Student: The target is a HeH/LEM domain-containing protein from an unclassified Pseudomonas.

Target sequence: MPEVTNNGRVTPIGLPNGTVIGPGETVSCPEWASFQDRKPLAFYVDQGILSVGEDETAPEELDKQDLLEQLKALGINANGNSKVATLQAKLVEAQATAKEREEVIAQLNEKGVAFEPTESTDELKAKLPAAE

Starting binder: PSLMDKVNRVRNAKTIEEFLSAMRFVLEDVARMLKGRPSYSFYRMLRIHVKFQTLSDDEGERLMPIYAREFIRNLIRVMNQ

Predicted complex (target, then binder):
């Protein structure tokens, strides 16, 4: 069973089957032969950003890898033993939290209010004037 | 590289390979600027790059301007934080 490794340090790579390979991570890709000739994948293999080998991995782990990588991009290290539904719920919550924080930051920038990058979302909200 | 240099790298890409290279270059620079801090705009940029790769080659060529526009919008947001 083909194993695909993302040799990059920063960017996740998406496969046409919906699998996402996090930086430095390896996934099993049974469908690799069916889409290996697509331009993004062929280009990344040619550039050494993707490497292809062979090993055995359970398919359900691939679905969880996408959820875990999205959570990691939002600053959350979730337990890989969690159920998919639990990880999906965490992802929805994390996306809402990150969106709220960026909306507050956008408002502070619009009003020219200084803030520290280490401040919590609640601390940032306290810097906004009352809505009167 | 300046915000405009990053925008132009993405905007001027004519092929799938050029667009992928431009997005990766920009993503790596923004990641260095963020130093591990979470950012919804950066998360969106990562997702745009991932989703573009799920497209067929014909779809990628056709939809590249749309993906580039969304990528640039989020780039501008993250650079203004």

Tutor: All the structures and binding outcomes we discuss are computed predictions, not measurements.

Student: True or false: with S39N/T54D, the binder is no longer predicted to bind as well as the starting design.

Tutor: True, it does far worse. Binder Ser39 originally hydrogen-bonds to target Glu102, while binder Thr54 rests against target Pro16 and makes a backbone hydrogen bond to target Arg38. The variant has no reliable pose. Burying a charge beside that proline may be costly, but either substitution could be responsible.

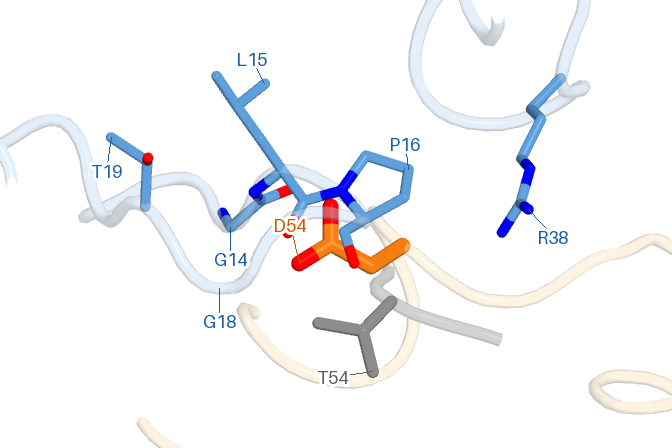
T54D overlaid on the earlier pose near target Gly14, Pro16 and Arg38, with the old side chain gray, the new one orange and target residues blue. Only one of the repeated predictions is pictured each time, with dashes for its possible hydrogen bonds; the description keeps to bonds found in a majority of the models.

Student: How does K35G/Y43A fare against the starting design?

Tutor: About equally, by prediction, so the start remains the current lead. Binder position 35 has no stable contact either way. Binder Tyr43 hydrogen-bonds to target Gln70 and Gln95, whereas alanine simply sits against target Ala73 and Leu74. Those hydrogen bonds seem dispensable.

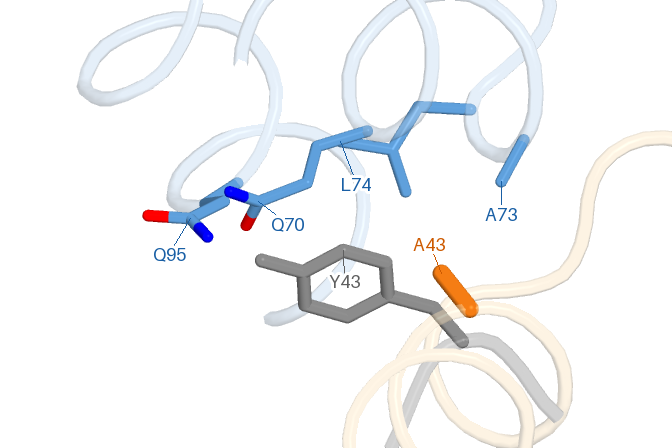
Y43A beside target Gln70, Ala73, Leu74 and Gln95.

Student: Does R24T/P38A make a better or a worse binder?

Tutor: A worse one, as modelled. Arg24, on the binder's second helix, lies against target Tyr44 and Ile49, while binder Pro38 only grazes target Leu74 and Gly75. The variant cannot be placed with confidence. Threonine may be too short to replace arginine, though the loss of proline could also matter.

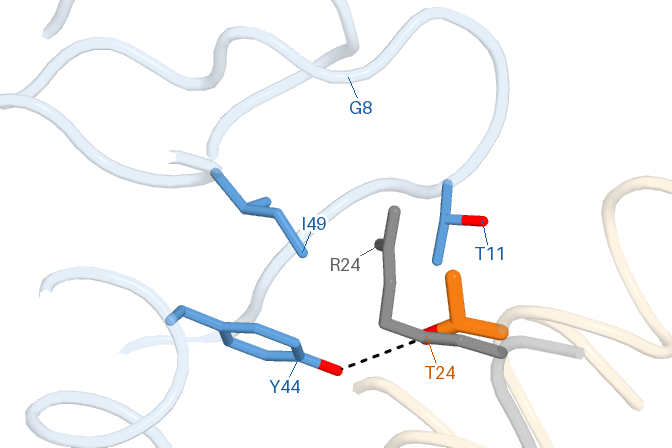
R24T near target Thr11, Tyr44 and Ile49.

Student: Up, down or flat: predicted binding after E61S?

Tutor: Down. Glu61, on the binder's fourth helix, forms a salt bridge with target Lys39, and serine makes no lasting contact. New packing elsewhere, against target Leu74 and Gly75, apparently cannot make up for the missing negative charge.

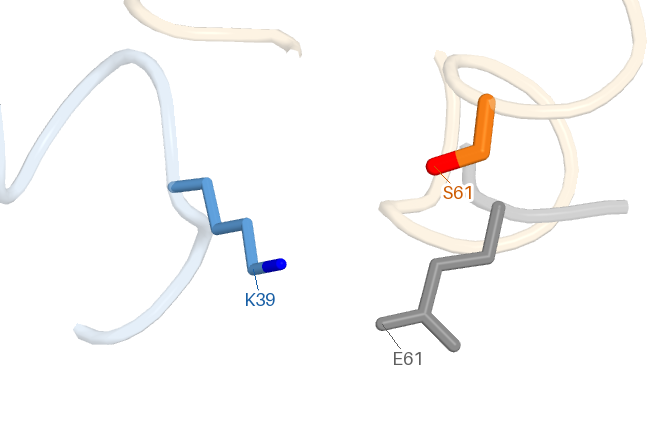
E61S beside target Lys39.

Student: True or false: R24M/L46Y is expected to bind less well than the current lead.

Tutor: True, by a wide margin. In the current lead, binder Arg24 meets target Tyr44 and Ile49, and Leu46, on the binder's third helix, covers target Thr11 and Pro12. No dependable pose emerges for the variant. Methionine lacks arginine's polar tip and tyrosine may crowd the target loop, but this trial cannot separate the two effects.

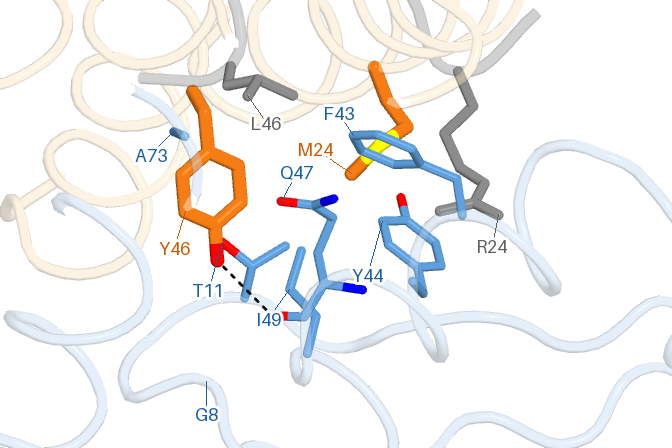
R24M/L46Y with target residues including Thr11, Phe43, Tyr44 and Ile49.

Student: How does L27A/S56E fare?

Tutor: It fares better in the prediction and becomes the current lead. Ser56, in a binder loop, hardly reaches target Arg38, but the longer, negative glutamate lies against it and forms a salt bridge. Binder position 27 only brushes target Val10 and Thr11, before and after. Packing is lost between binder Glu17 and target Lys39, and between binder Gln53 and target Gly14. The salt bridge is a plausible source of the gain, but removing leucine may help too.

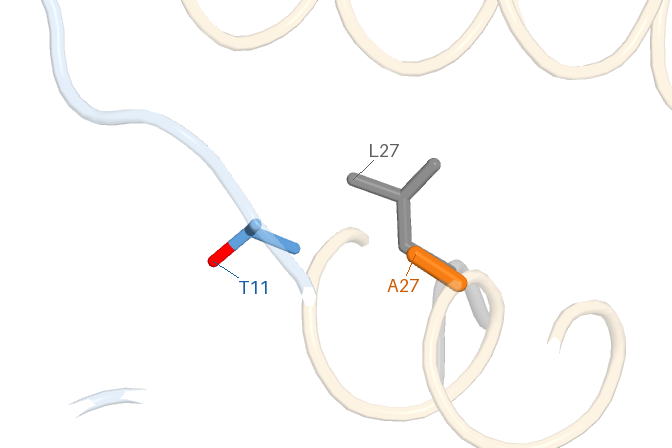
L27A beside target Thr11.

Student: Would you expect a better or a worse binder from D29E?

Tutor: Neither; predicted binding stays comparable, and the substitution is not kept. Neither acid at binder position 29 holds a target contact, so the extra length probably matters little, although binder His49 gains packing against target Thr11.

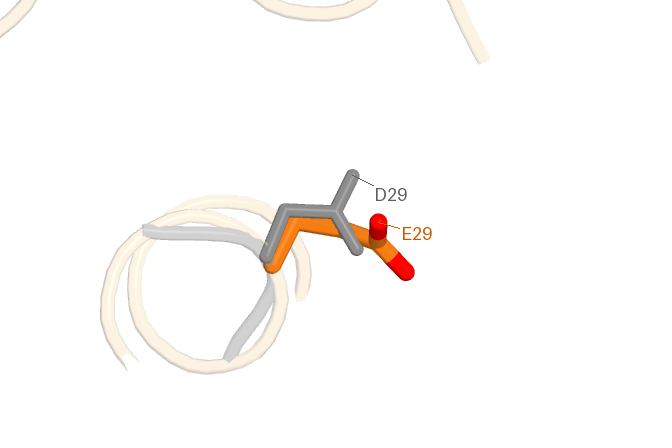
D29E, with no target residue close enough to draw.

Student: Is computed binding up, down or flat after E61D?

Tutor: Flat, so binder Glu61 stays. The shorter aspartate gives up the salt bridge and only skims target Lys39, while binder Glu17 and His49 pick up contacts with target Lys39 and Thr11, respectively. Since serine does worse here, a negative charge near the lysine may matter more than an exact pairing.

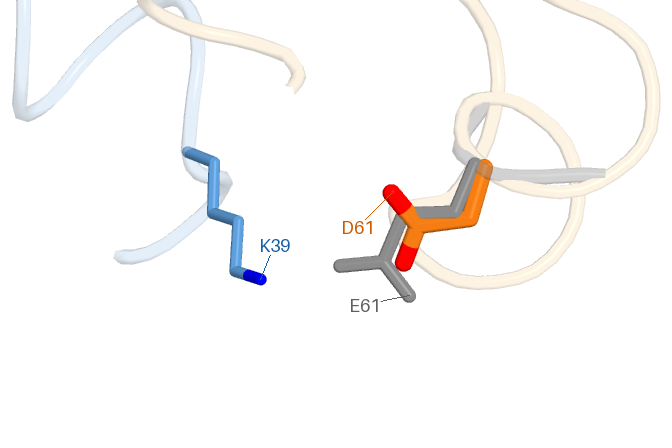
E61D beside target Lys39.

Student: True or false: with D57S, predicted binding falls short of the current lead's.

Tutor: True, far short. Asp57, on the binder's fourth helix, nestles against target Arg38 and Lys39 and hydrogen-bonds to that lysine's backbone. Serine retains only the packing against the lysine. This single substitution suggests that the carboxylate is an anchor, accepting a backbone hydrogen bond amid positive charges.

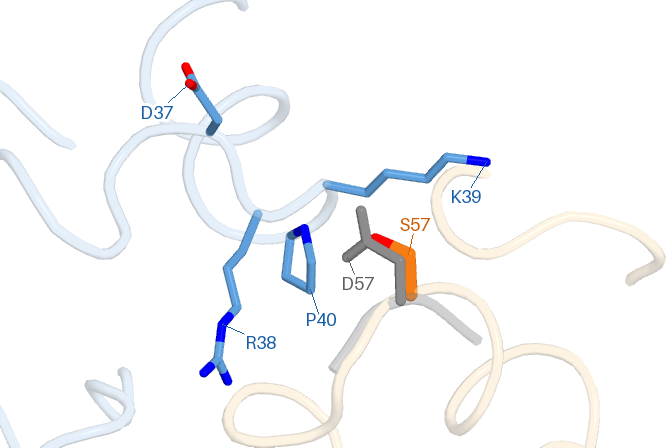
D57S beside target Asp37, Arg38, Lys39 and Pro40.

Student: How does L55V/D57Y compare with the current lead?

Tutor: It is predicted to fare far worse. Binder Leu55 has only a glancing contact with target Arg38, whereas binder Asp57 holds the backbone of target Lys39. The variant finds no trustworthy pose. Trading that small acid for a bulky ring is the likelier cause, given D57S, though valine may contribute.

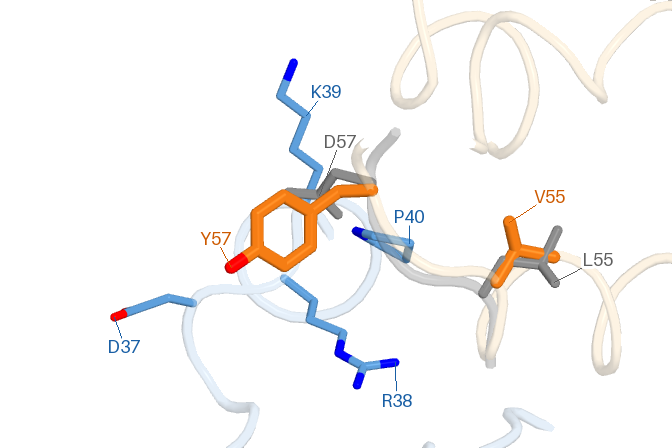
L55V/D57Y overlaid on the earlier pose near target Asp37, Arg38, Lys39 and Pro40.

Student: Does L20M turn this into a better or a worse binder?

Tutor: Neither; it is modelled as comparable, and leucine stays. Leu20, on the binder's second helix, fits against target Pro40, Phe43 and Tyr44. Methionine keeps the proline and tyrosine contacts and adds a backbone hydrogen bond to the tyrosine. Binder Ser21 now meets target Phe43, while binder Arg24 leaves target Tyr44. This hydrophobic patch seems to accommodate a flexible side chain of similar size.

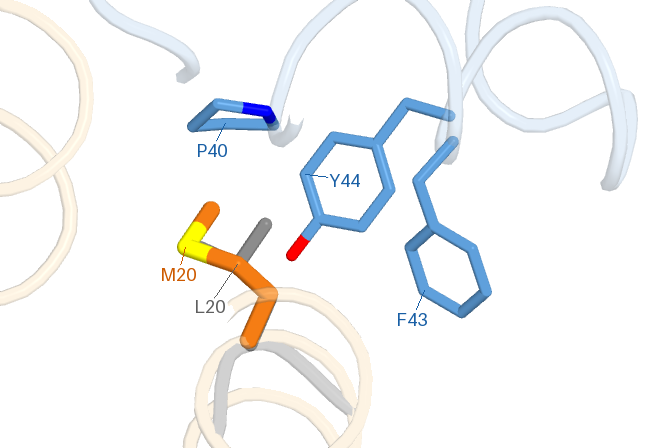
L20M, with the old binder overlaid on the new pose, near target Pro40, Phe43 and Tyr44.

Student: Up, down or flat: expected binding after R24Y/R69K?

Tutor: Sharply down. In the current lead, binder Arg24 hydrogen-bonds to target Thr11 and lies along target Thr11, Tyr44 and Ile49. Tyrosine loses the hydrogen bond and the contact with target Tyr44, and binder Arg32 ends up near target Arg9, a like charge. Binder position 69 has no stable contact either way, so I suspect position 24, although it is not isolated.

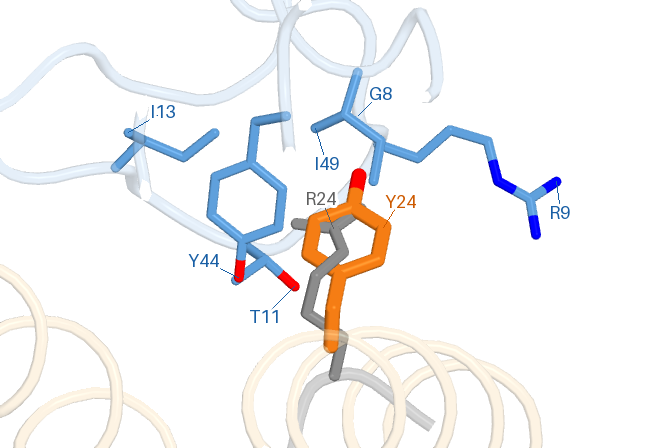
R24Y near target Arg9, Thr11, Tyr44 and Ile49.

Student: True or false: with Y43D, the binder is no longer predicted to bind as well as the current lead.

Tutor: False; it is predicted to bind better and becomes the current lead. By now binder Tyr43 has no persistent target contact, and aspartate makes none either. Elsewhere, binder His49 and Thr54 gain packing against target Thr11 and Gly14, while other contacts disappear, including that histidine's hydrogen bond to the backbone of target Pro12. The contacts do not clearly explain the gain.

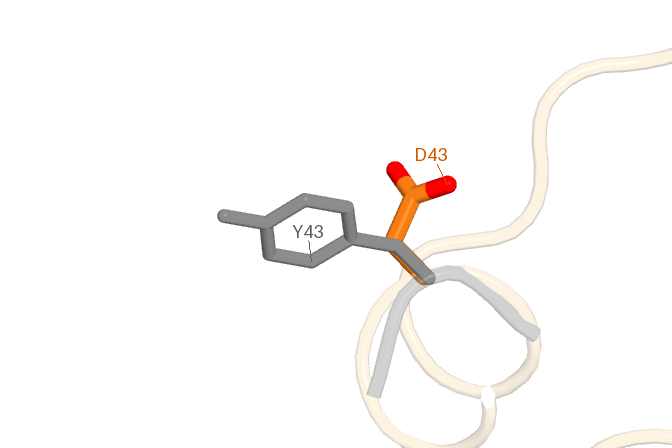
Y43D, with no target residue close enough to draw.

Student: Briefly, how does A27D fare against the target?

Tutor: Better, by prediction, and it becomes the current lead. Binder Ala27 scarcely reaches target Val10 and Thr11, whereas aspartate hydrogen-bonds to that threonine. Giving the threonine a polar partner seems to outweigh a lost hydrogen bond between binder His49 and target Tyr44.

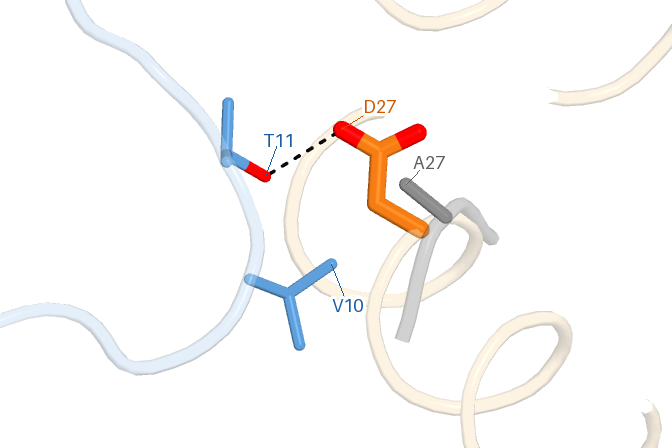
A27D beside target Val10 and Thr11.

Student: Is the binder better or worse with L20Y?

Tutor: Far worse, as computed. Binder Leu20 sits against target Pro40, Phe43 and Tyr44, and with tyrosine there is no convincing pose. Its rigid ring and hydroxyl probably fit poorly in a space that accepts leucine or methionine.

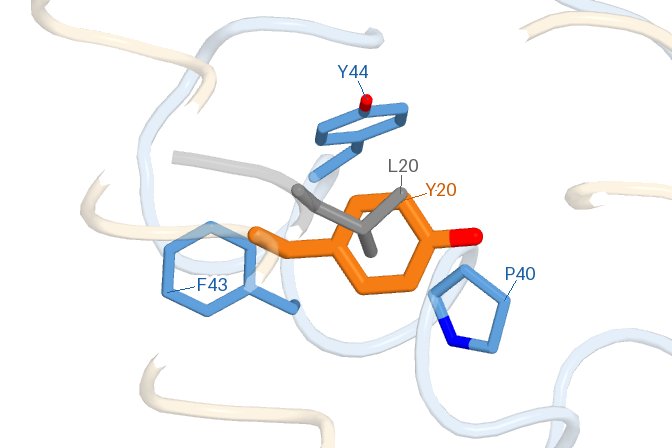
L20Y near target Pro40, Phe43 and Tyr44.

Student: And predicted binding after L20W: up, down or flat?

Tutor: Far down. Leucine's packing against target Pro40, Phe43 and Tyr44 gives way to an uncertain pose. Tryptophan is hydrophobic but much larger, which suggests that size and shape limit this site.

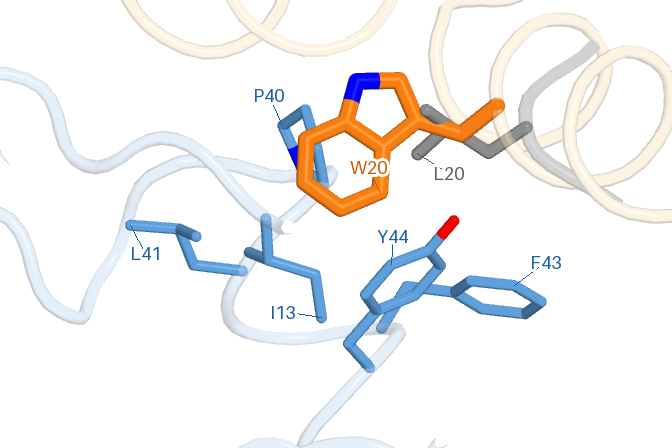
L20W near target Ile13, Pro40, Leu41, Phe43 and Tyr44.

Student: Which design comes out best overall?

Tutor: The one carrying L27D/Y43D/S56E, with position 27 reached by way of alanine. It is predicted to bind far better than the start, and its modelled interface is confident.

Final binder: PSLMDKVNRVRNAKTIEEFLSAMRFVDEDVARMLKGRPSYSFDRMLRIHVKFQTLEDDEGERLMPIYAREFIRNLIRVMNQ

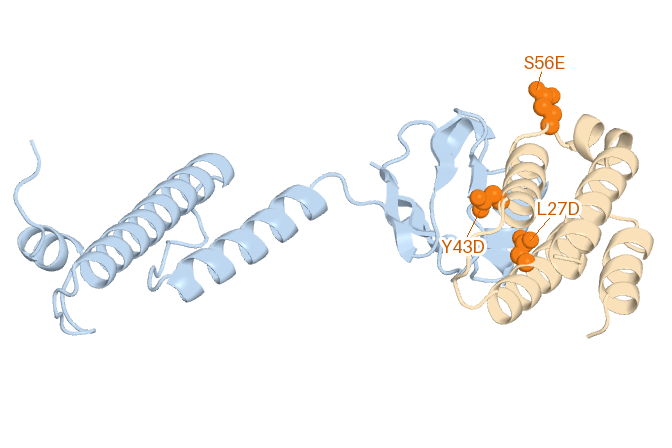
The whole final complex, with the target pale blue, the binder pale orange and the L27D/Y43D/S56E side chains as orange spheres.

Student: What does this target want from a binder?

Tutor: The predictions favor acids facing target Arg38 and Lys39: aspartate at binder position 57 above all, and glutamate or aspartate at 61. Binder Glu56 may help, but it arrives with another substitution, and its salt bridge is not among the final contacts.

Against target Pro40, Phe43 and Tyr44, they favor leucine or methionine at binder position 20, flanked by binder Ile16, Glu17 and Arg24. Along target residues 10 to 14, they favor binder Asp27 as a hydrogen-bond partner for target Thr11, with packing from binder Leu46, His49, Val50, Gln53 and Thr54. Aspartate is also preferred at binder position 43, for unclear reasons.

In the binder, they argue against large aromatic rings at 20 and against removing the acid at 57 or 61. Replacing binder Arg24, enlarging Leu46 or putting an acid at 54 also looks risky, though that evidence comes only from paired substitutions.